The site on this MerR family transcriptional regulator from Nonomuraea posed a mixed chemical problem. Small residues and aromatic rings lay among arginines, a lysine and an aspartate, so a binder had to cover nonpolar surface while accommodating charges of both signs. The candidate was a helical minibinder of 77 residues. All structures and effects described here came from computational prediction, not measurement, and real binding may differ.

Target sequence: MDDTLIDIGEVARRSGLAASALRFYERKGLIRAEGRNGLRRAYRPETLERLALISCARDAGFTLSEIAEFLAARPSDERLRARMAAKEREVSQRVDQLTRLRDSLRHAVVCTHDPLVECPEFKQAVRRVPQG

Starting binder: SGSEATIEGFKATAEGPIALAKKKKDLKIIDALMSMVEETYTYVLENFDIKDKEKLESVKDNATNRLMDVYREVRNQ

The predicted pose of the binder on its target:
């Protein structure tokens, strides 16, 4: 009796997502409602963790289609595994570039060059940051 | 083709809700605008002979994703 579902309003509040976004994710197969016959949509508590994963992946540049494929993947899907490996390499390169930028910004906080953009560490980091 | 023109019309129509979301900066309005985009997509799909349904859905998904980004931005302010 303590195993309760969370209604769509509570999920929206806790996840920071619009109710329409939750319905959109459900249509895309990213989440699944559990109780809806004559009642508001309700979700298992595990849905909040899944939503956090989806939000994190979107922030990293994954499309919802890529996320849906990953969430549905079986070990035998070699095409999907190859796509995920390629994405991992892409993300790893971005992490390296952002790490170098972060390090240059840390240096720029204490740097005495005038103007600050003439700092050699800052110039090096900018050449490595992806445009866009 | 008539199908391609309809998809482009839907794409152009979706820009209005996105612009309004950015202007109003109201979470309930943005939520309602996402619903309106979805309803318009369904109406187009049901009332026009769309040959490239995947393209239409991709346009709808893009508009929804952009509205979700605005929602997040407003919520974080």
């Amino acid at each position: 009796m303590d195993d309760t579902l969370i209604d769509i309003g509570e999920v929206a509040r806790r996840s920071g997502l619009a109710a329409s976004a939750l319905r959109f994710y459900e249509r895309k197969g990213l989440i699944r409602a559990e109780g809806r016959n004559g009642l508001r949509r309700a979700y298992r508590p595990e849905t909040l963790e899944r939503l956090a994963l989806i939000s994190c992946a979107r922030d990293a540049g994954f499309t919802l289609s890529e996320i849906a494929e990953f969430l549905a993947a079986r070990p035998s899907d070699e095409r999907l595994r190859a796509r995920m490996a390629a994405k991992e390499r892409e993300v790893s390169q971005r992490v390296d570039q952002l790490t170098r930028l972060r390090d240059s910004l840390r240096h720029a906080v204490v740097c005495t060059h005038d103007p600050l953009v003439e700092c050699p560490e800052f110039k090096q980091a900018v050449r490595r940051v992806p445009q866009g | 083709s008539g199908s391609e023109a309809t998809i482009e019309g839907f794409k152009a129509t979706a820009e209005g809700p996105i612009a309004l979301a950015k202007k109003k900066k109201d979470l309930k309005i943005i939520d309602a605008l996402m619903s309106m985009v979805e309803e318009t997509y369904t109406y187009v799909l049901e009332n026009f002979d769309i040959k490239d349904k995947e393209k239409l859905e991709s346009v709808k998904d893009n508009a929804t994703n952009r509205l979700m980004d605005v929602y997040r931005e407003v919520r974080n302010q």

The binder faced the target with its second and third helices. Each variant was made from, and compared with, the best design so far, called the reference. Mutations always refer to the binder, and target residues are identified as such.

## Variant 1: E38L

E38, on helix 2, lay against target R27 and formed a salt bridge with it. With leucine in its place, the modelled interface deteriorated. The variant could not be placed reliably on the target, so its contacts were unknown. Leucine offers carbon for packing but no charge, which suggested that the ion pair mattered.

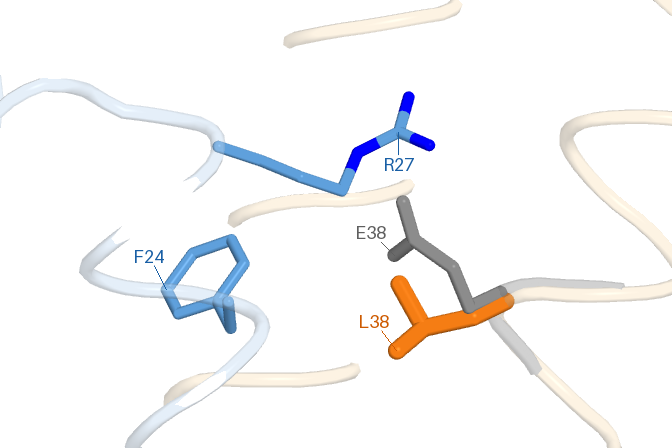
E38L laid onto the reference pose near target F24 and R27, with the old side chain in gray, the new one in orange and target residues in blue. Only one of the repeated predictions is pictured each time, with dashes for its possible hydrogen bonds; the description keeps to bonds found in a majority of the models.

## Variant 2: M68Q

M68, on helix 3, nestled against target A21, F24 and Y25. Changing it to glutamine made the modelled interface deteriorate, and no dependable binding geometry emerged. Glutamine has roughly the reach of methionine, but its amide is costly to remove from water and probably suited this largely nonpolar patch less well.

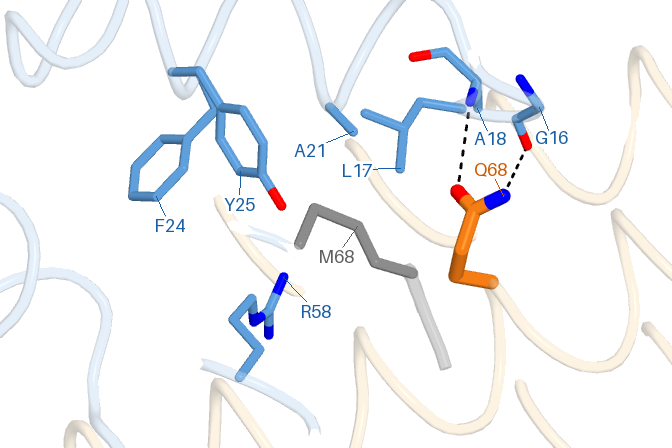
M68Q with the surrounding target residues, including A21, F24, Y25 and R58.

## Variant 3: Y71Q

Glutamine was next tried at Y71, which rested on target loop residues L17 and A18. The modelled interface deteriorated, leaving the binder's placement uncertain. A smaller, flexible side chain presumably could not reproduce the way tyrosine fitted against the loop.

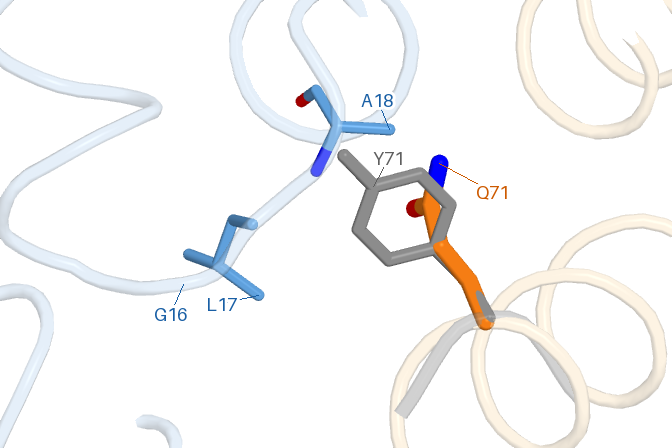
Y71Q superimposed on the reference pose beside target G16, L17 and A18.

## Variant 4: E38W

Tryptophan replaced E38, the salt-bridge partner of target R27. The result was a deterioration of the modelled interface, and the starting design remained the reference. An indole ring can stack against arginine, but there was no trustworthy pose to show it doing so. Extra surface was apparently no substitute for the negative charge.

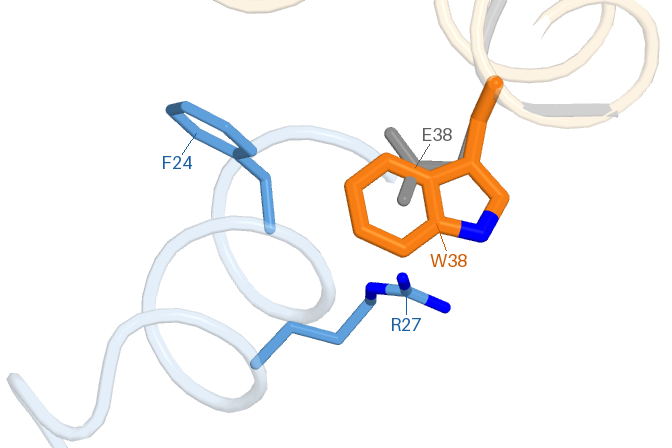
E38W overlaid on the reference pose with target F24 and R27.

## Variant 5: T42D

T42, one turn along helix 2 from E38, had no steady contact with the target and was changed to aspartate. The modelled interface improved greatly, and this variant became the reference.

D42 formed a salt bridge with target R27, giving that arginine a second acidic partner. Binder Y41 also came to rest against R27, and binder D61 against target K28. Meanwhile, E38 kept its salt bridge but lost its packing on R27, and binder R75 lost a hydrogen bond to the backbone of target R13. A guanidinium group can engage more than one carboxylate, so the added acid probably anchored this part of helix 2 more firmly.

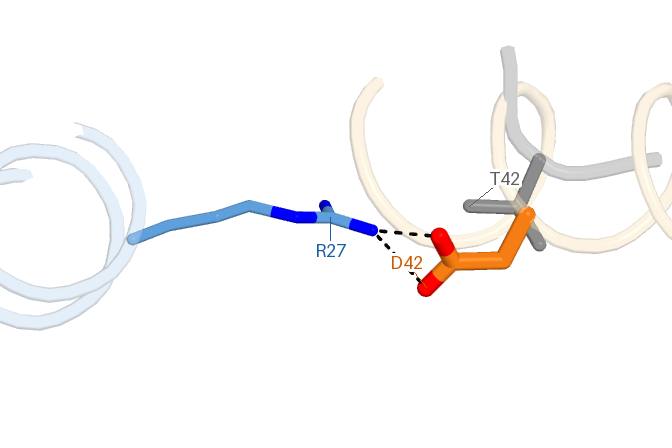
T42D and target R27.

## Variant 6: D31I

With T42D carried forward, isoleucine was substituted for D31. This helix 2 aspartate touched target A18 and made hydrogen bonds to target S20 that involved both side-chain and backbone atoms. The modelled interface deteriorated sharply, and the binder had no well-defined position. An isoleucine side chain cannot form hydrogen bonds, so the mutation likely dismantled much of a closely fitted polar network.

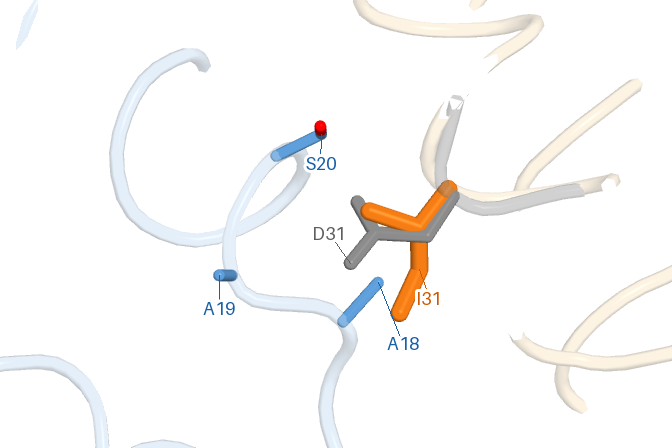
D31I laid onto the reference pose next to target A18, A19 and S20.

## Variant 7: E38L

Leucine was tried at position 38 again, now that E38 shared target R27 with D42. Against this reference, the modelled interface deteriorated severely. No reliable complex was predicted. The two acids did not appear to be redundant, since D42 failed to cover for the missing glutamate.

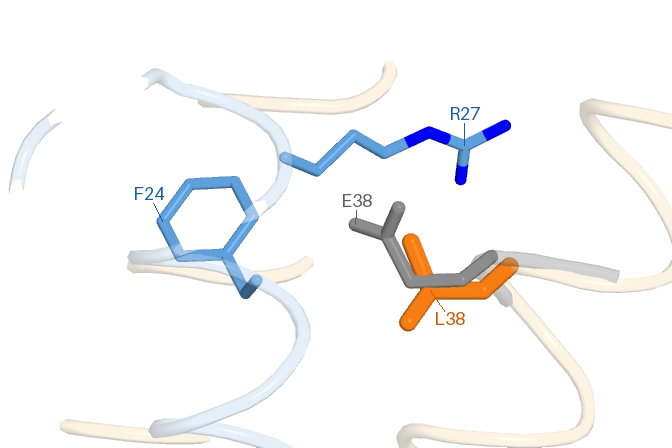
E38L in the T42D background, overlaid on the reference pose with target F24 and R27.

## Variant 8: M68Y

Tyrosine took the place of M68, which contacted target A21, F24 and Y25. A large deterioration of the modelled interface followed, with no convincing docked arrangement. Aromatic neighbours do not guarantee room for another ring. Together with M68Q, this suggested that the patch preferred a side chain that was both nonpolar and flexible.

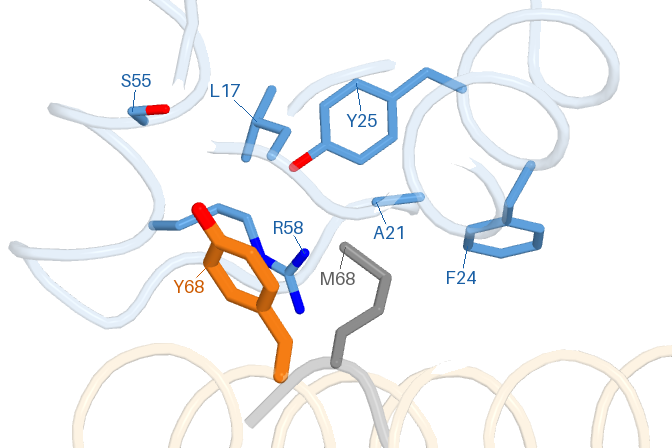
M68Y among target L17, A21, F24, Y25, S55 and R58.

## Variant 9: D31E

D31, which met target A18 and hydrogen-bonded to target S20, was lengthened by one methylene to glutamate. The modelled interface deteriorated markedly, and the new contacts could not be assigned. Because the charge was unchanged, geometry was the likelier cause. Hydrogen bonds to backbone demand particular distances and angles, which the shorter aspartate seemed to supply.

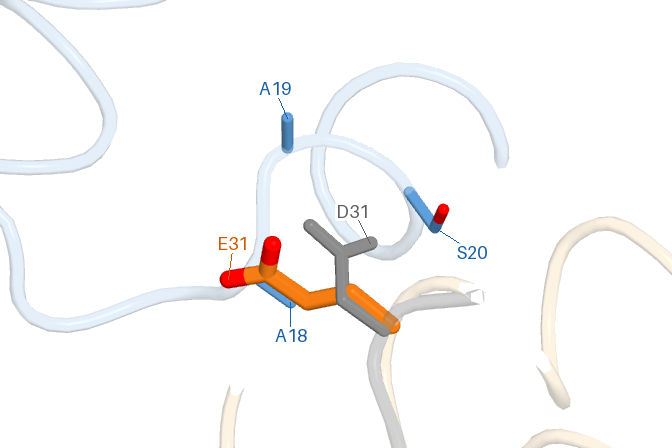
D31E superimposed on the reference pose by target A18, A19 and S20.

## Variant 10: R72M

R72, toward the end of helix 3, formed a salt bridge with target D59. When it became methionine, the modelled interface deteriorated greatly and the prediction gave no settled pose. Methionine is long and flexible but neutral, so it probably left the target's aspartate without its counter-charge.

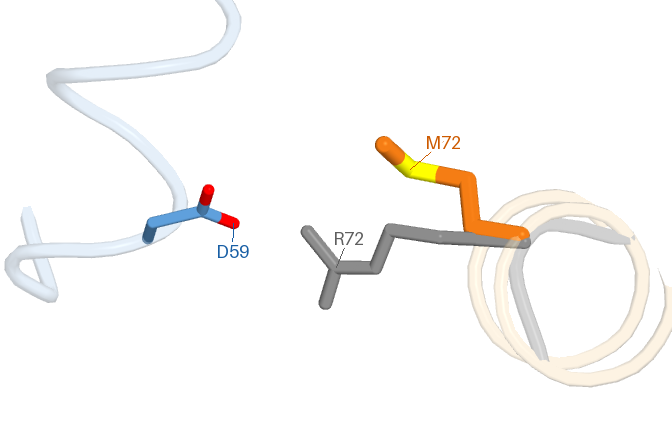
R72M laid onto the reference pose with target D59.

## Variant 11: R72P

The same partner of target D59 was changed to proline. Here too the modelled interface deteriorated badly, with no credible placement of the binder. Proline removes the charge and also lacks the backbone NH that a helix uses for hydrogen bonding. Given the methionine result, the lost salt bridge may have been enough without any helix distortion.

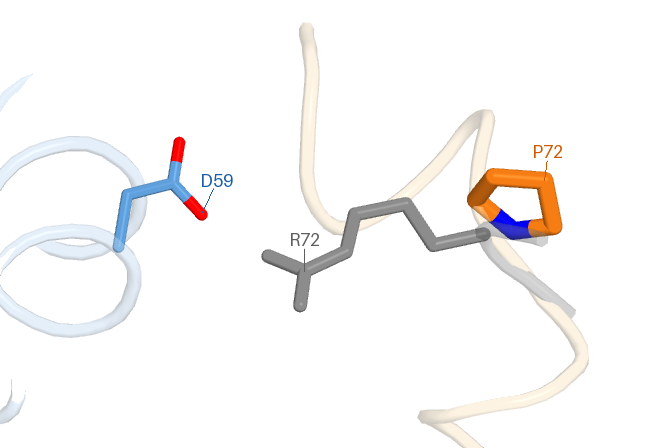
R72P overlaid on the reference pose near target D59.

## Variant 12: Y41F

Y41, on helix 2, had leaned on target R27 since T42D was introduced. Phenylalanine removed its hydroxyl group, and the modelled interface deteriorated steeply. The variant had no reliable pose. The reference contacts did not explain this result, as they included no hydrogen bond from that hydroxyl to the target.

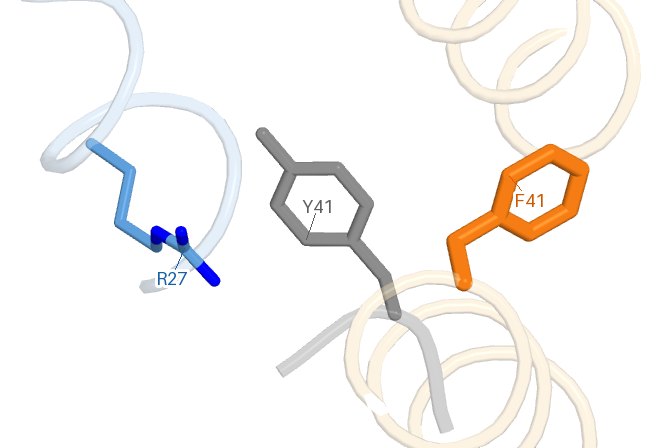
Y41F beside target R27.

## Variant 13: Y71M

Methionine replaced Y71, the helix 3 residue lying over target L17 and A18. This caused a major deterioration of the modelled interface and left the binding geometry unresolved. With polar glutamine and nonpolar methionine both disfavored, the loop seemed to need something more specific than a change in hydrophobicity could provide.

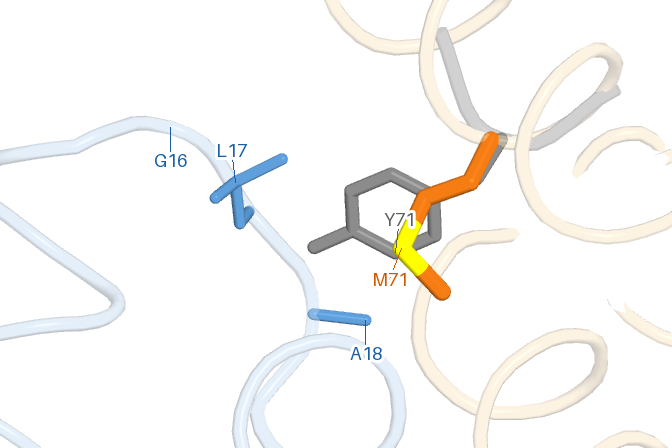
Y71M laid onto the reference pose with target G16, L17 and A18.

## Variant 14: Y71R

Arginine was then placed at Y71, facing the same target residues, L17 and A18. Again the modelled interface deteriorated heavily, and no pose could be trusted. Although arginine ends in a flat group that donates hydrogen bonds, its charge and flexibility probably made it a poor mimic of tyrosine against two nonpolar residues.

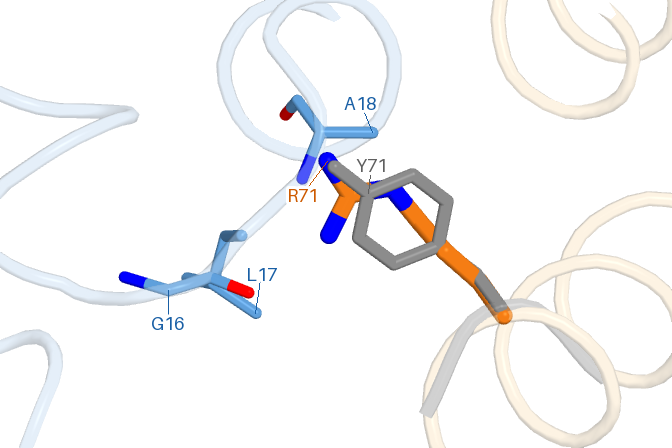
Y71R superimposed on the reference pose near target G16, L17 and A18.

## Variant 15: M34I

M34, on helix 2, touched target A18 and S20. Isoleucine at this position improved the modelled interface, making T42D+M34I the reference.

I34 kept the contact with target S20 but not with A18, and binder S35 lost its hydrogen bond to S20. The contacts alone therefore did not account for the gain. One possibility is that the shorter, less mobile side chain let the helix settle more easily against these small target residues.

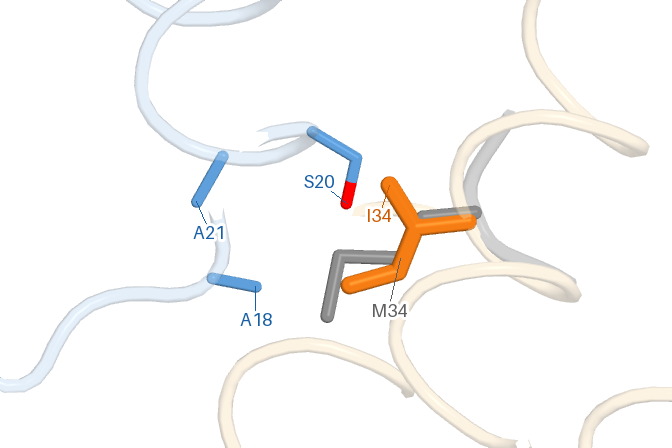
M34I with target A18, S20 and A21.

## Variant 16: G9A

G9 lay in helix 1, made no steady target contact, and was mutated to alanine. The modelled interface deteriorated strongly. A9 made no steady contact either, so any explanation had to be indirect. Alanine usually stabilizes a helix relative to glycine, but its methyl group might have disturbed the packing between the binder's own helices.

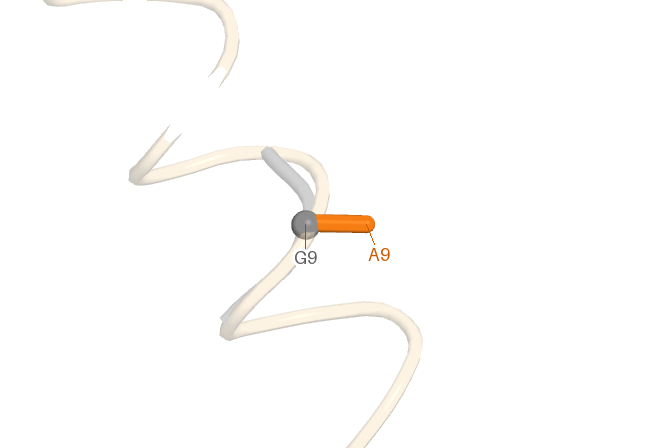
G9A, with the previous binder laid onto the new pose and no target residue near enough to be drawn.

## Variant 17: Y71F

Phenylalanine at position 71 retained the ring that covered target L17 and A18 and dropped the hydroxyl. The modelled interface deteriorated by a wide margin, and the binder could not be positioned with confidence. A ring alone was evidently insufficient. All the substitutions here pointed to a need for the whole phenol group, although the contacts revealed no specific role for its hydroxyl.

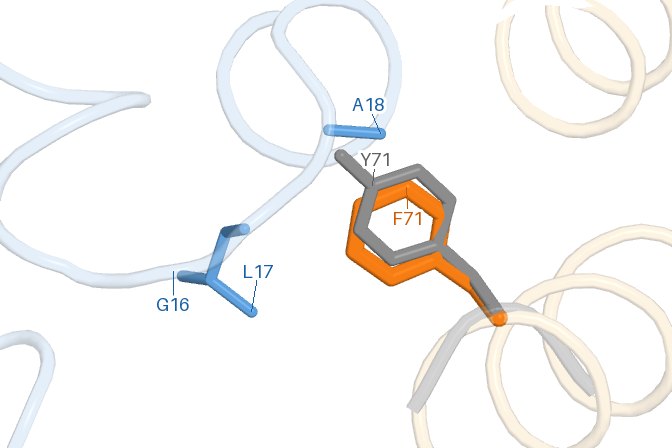
Y71F overlaid on the reference pose beside target G16, L17 and A18.

## Variant 18: T64M

T64, on helix 3, sat against target F24 and was exchanged for methionine. The modelled interface improved, and the mutation was kept alongside T42D and M34I.

M64 still contacted target F24, while several neighbours rearranged. Binder K60 now lay against F24 and was no longer close to the like charge of target R27. Binder D61 traded its contact with F24 for one with target L64, and binder E38 regained its packing on R27 as binder Y41 lost it. Methionine probably covered the aromatic ring better than the short, polar threonine, and its greater helix propensity may also have helped.

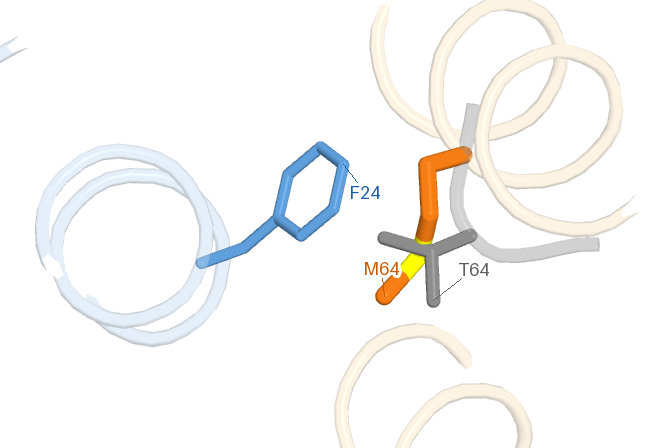
T64M next to target F24.

## The final design and what the predictions favored

The best design overall was M34I+T42D+T64M. Its modelled interface was predicted with confidence and was greatly improved over that of the starting binder.

Final binder: SGSEATIEGFKATAEGPIALAKKKKDLKIIDALISMVEETYDYVLENFDIKDKEKLESVKDNAMNRLMDVYREVRNQ

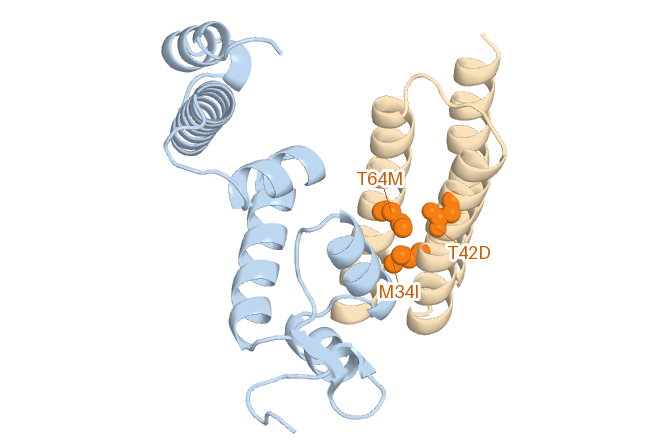
The final complex, with the target in pale blue, the binder in pale orange and the side chains changed by M34I+T42D+T64M as orange spheres.

The predictions favored a flexible, nonpolar centre on helix 3. Binder M64 covered target F24, while M68 contacted target A21, F24, Y25 and R58. Methionine was preferred to threonine at position 64, and to both an amide and a bulky ring at position 68.

Around that centre, they favored complementary charges. Target R27 was best served by acids at both binder positions 38 and 42, and target D59 by arginine at 72. Binder E57 and D61 also paired with target K28, and binder N65 and D69 engaged target R58, though those positions were never varied.

Near the target loop and S20, exact shape appeared to count most: aspartate at binder position 31, isoleucine in preference to methionine at 34, and tyrosine at 71. The changes to avoid, by these predictions, were swapping a salt-bridging residue for a hydrophobic one, lengthening D31, removing the hydroxyl from Y41 or Y71, and adding a methyl group at G9. Against this target, even chemically conservative mutations could carry a large predicted cost.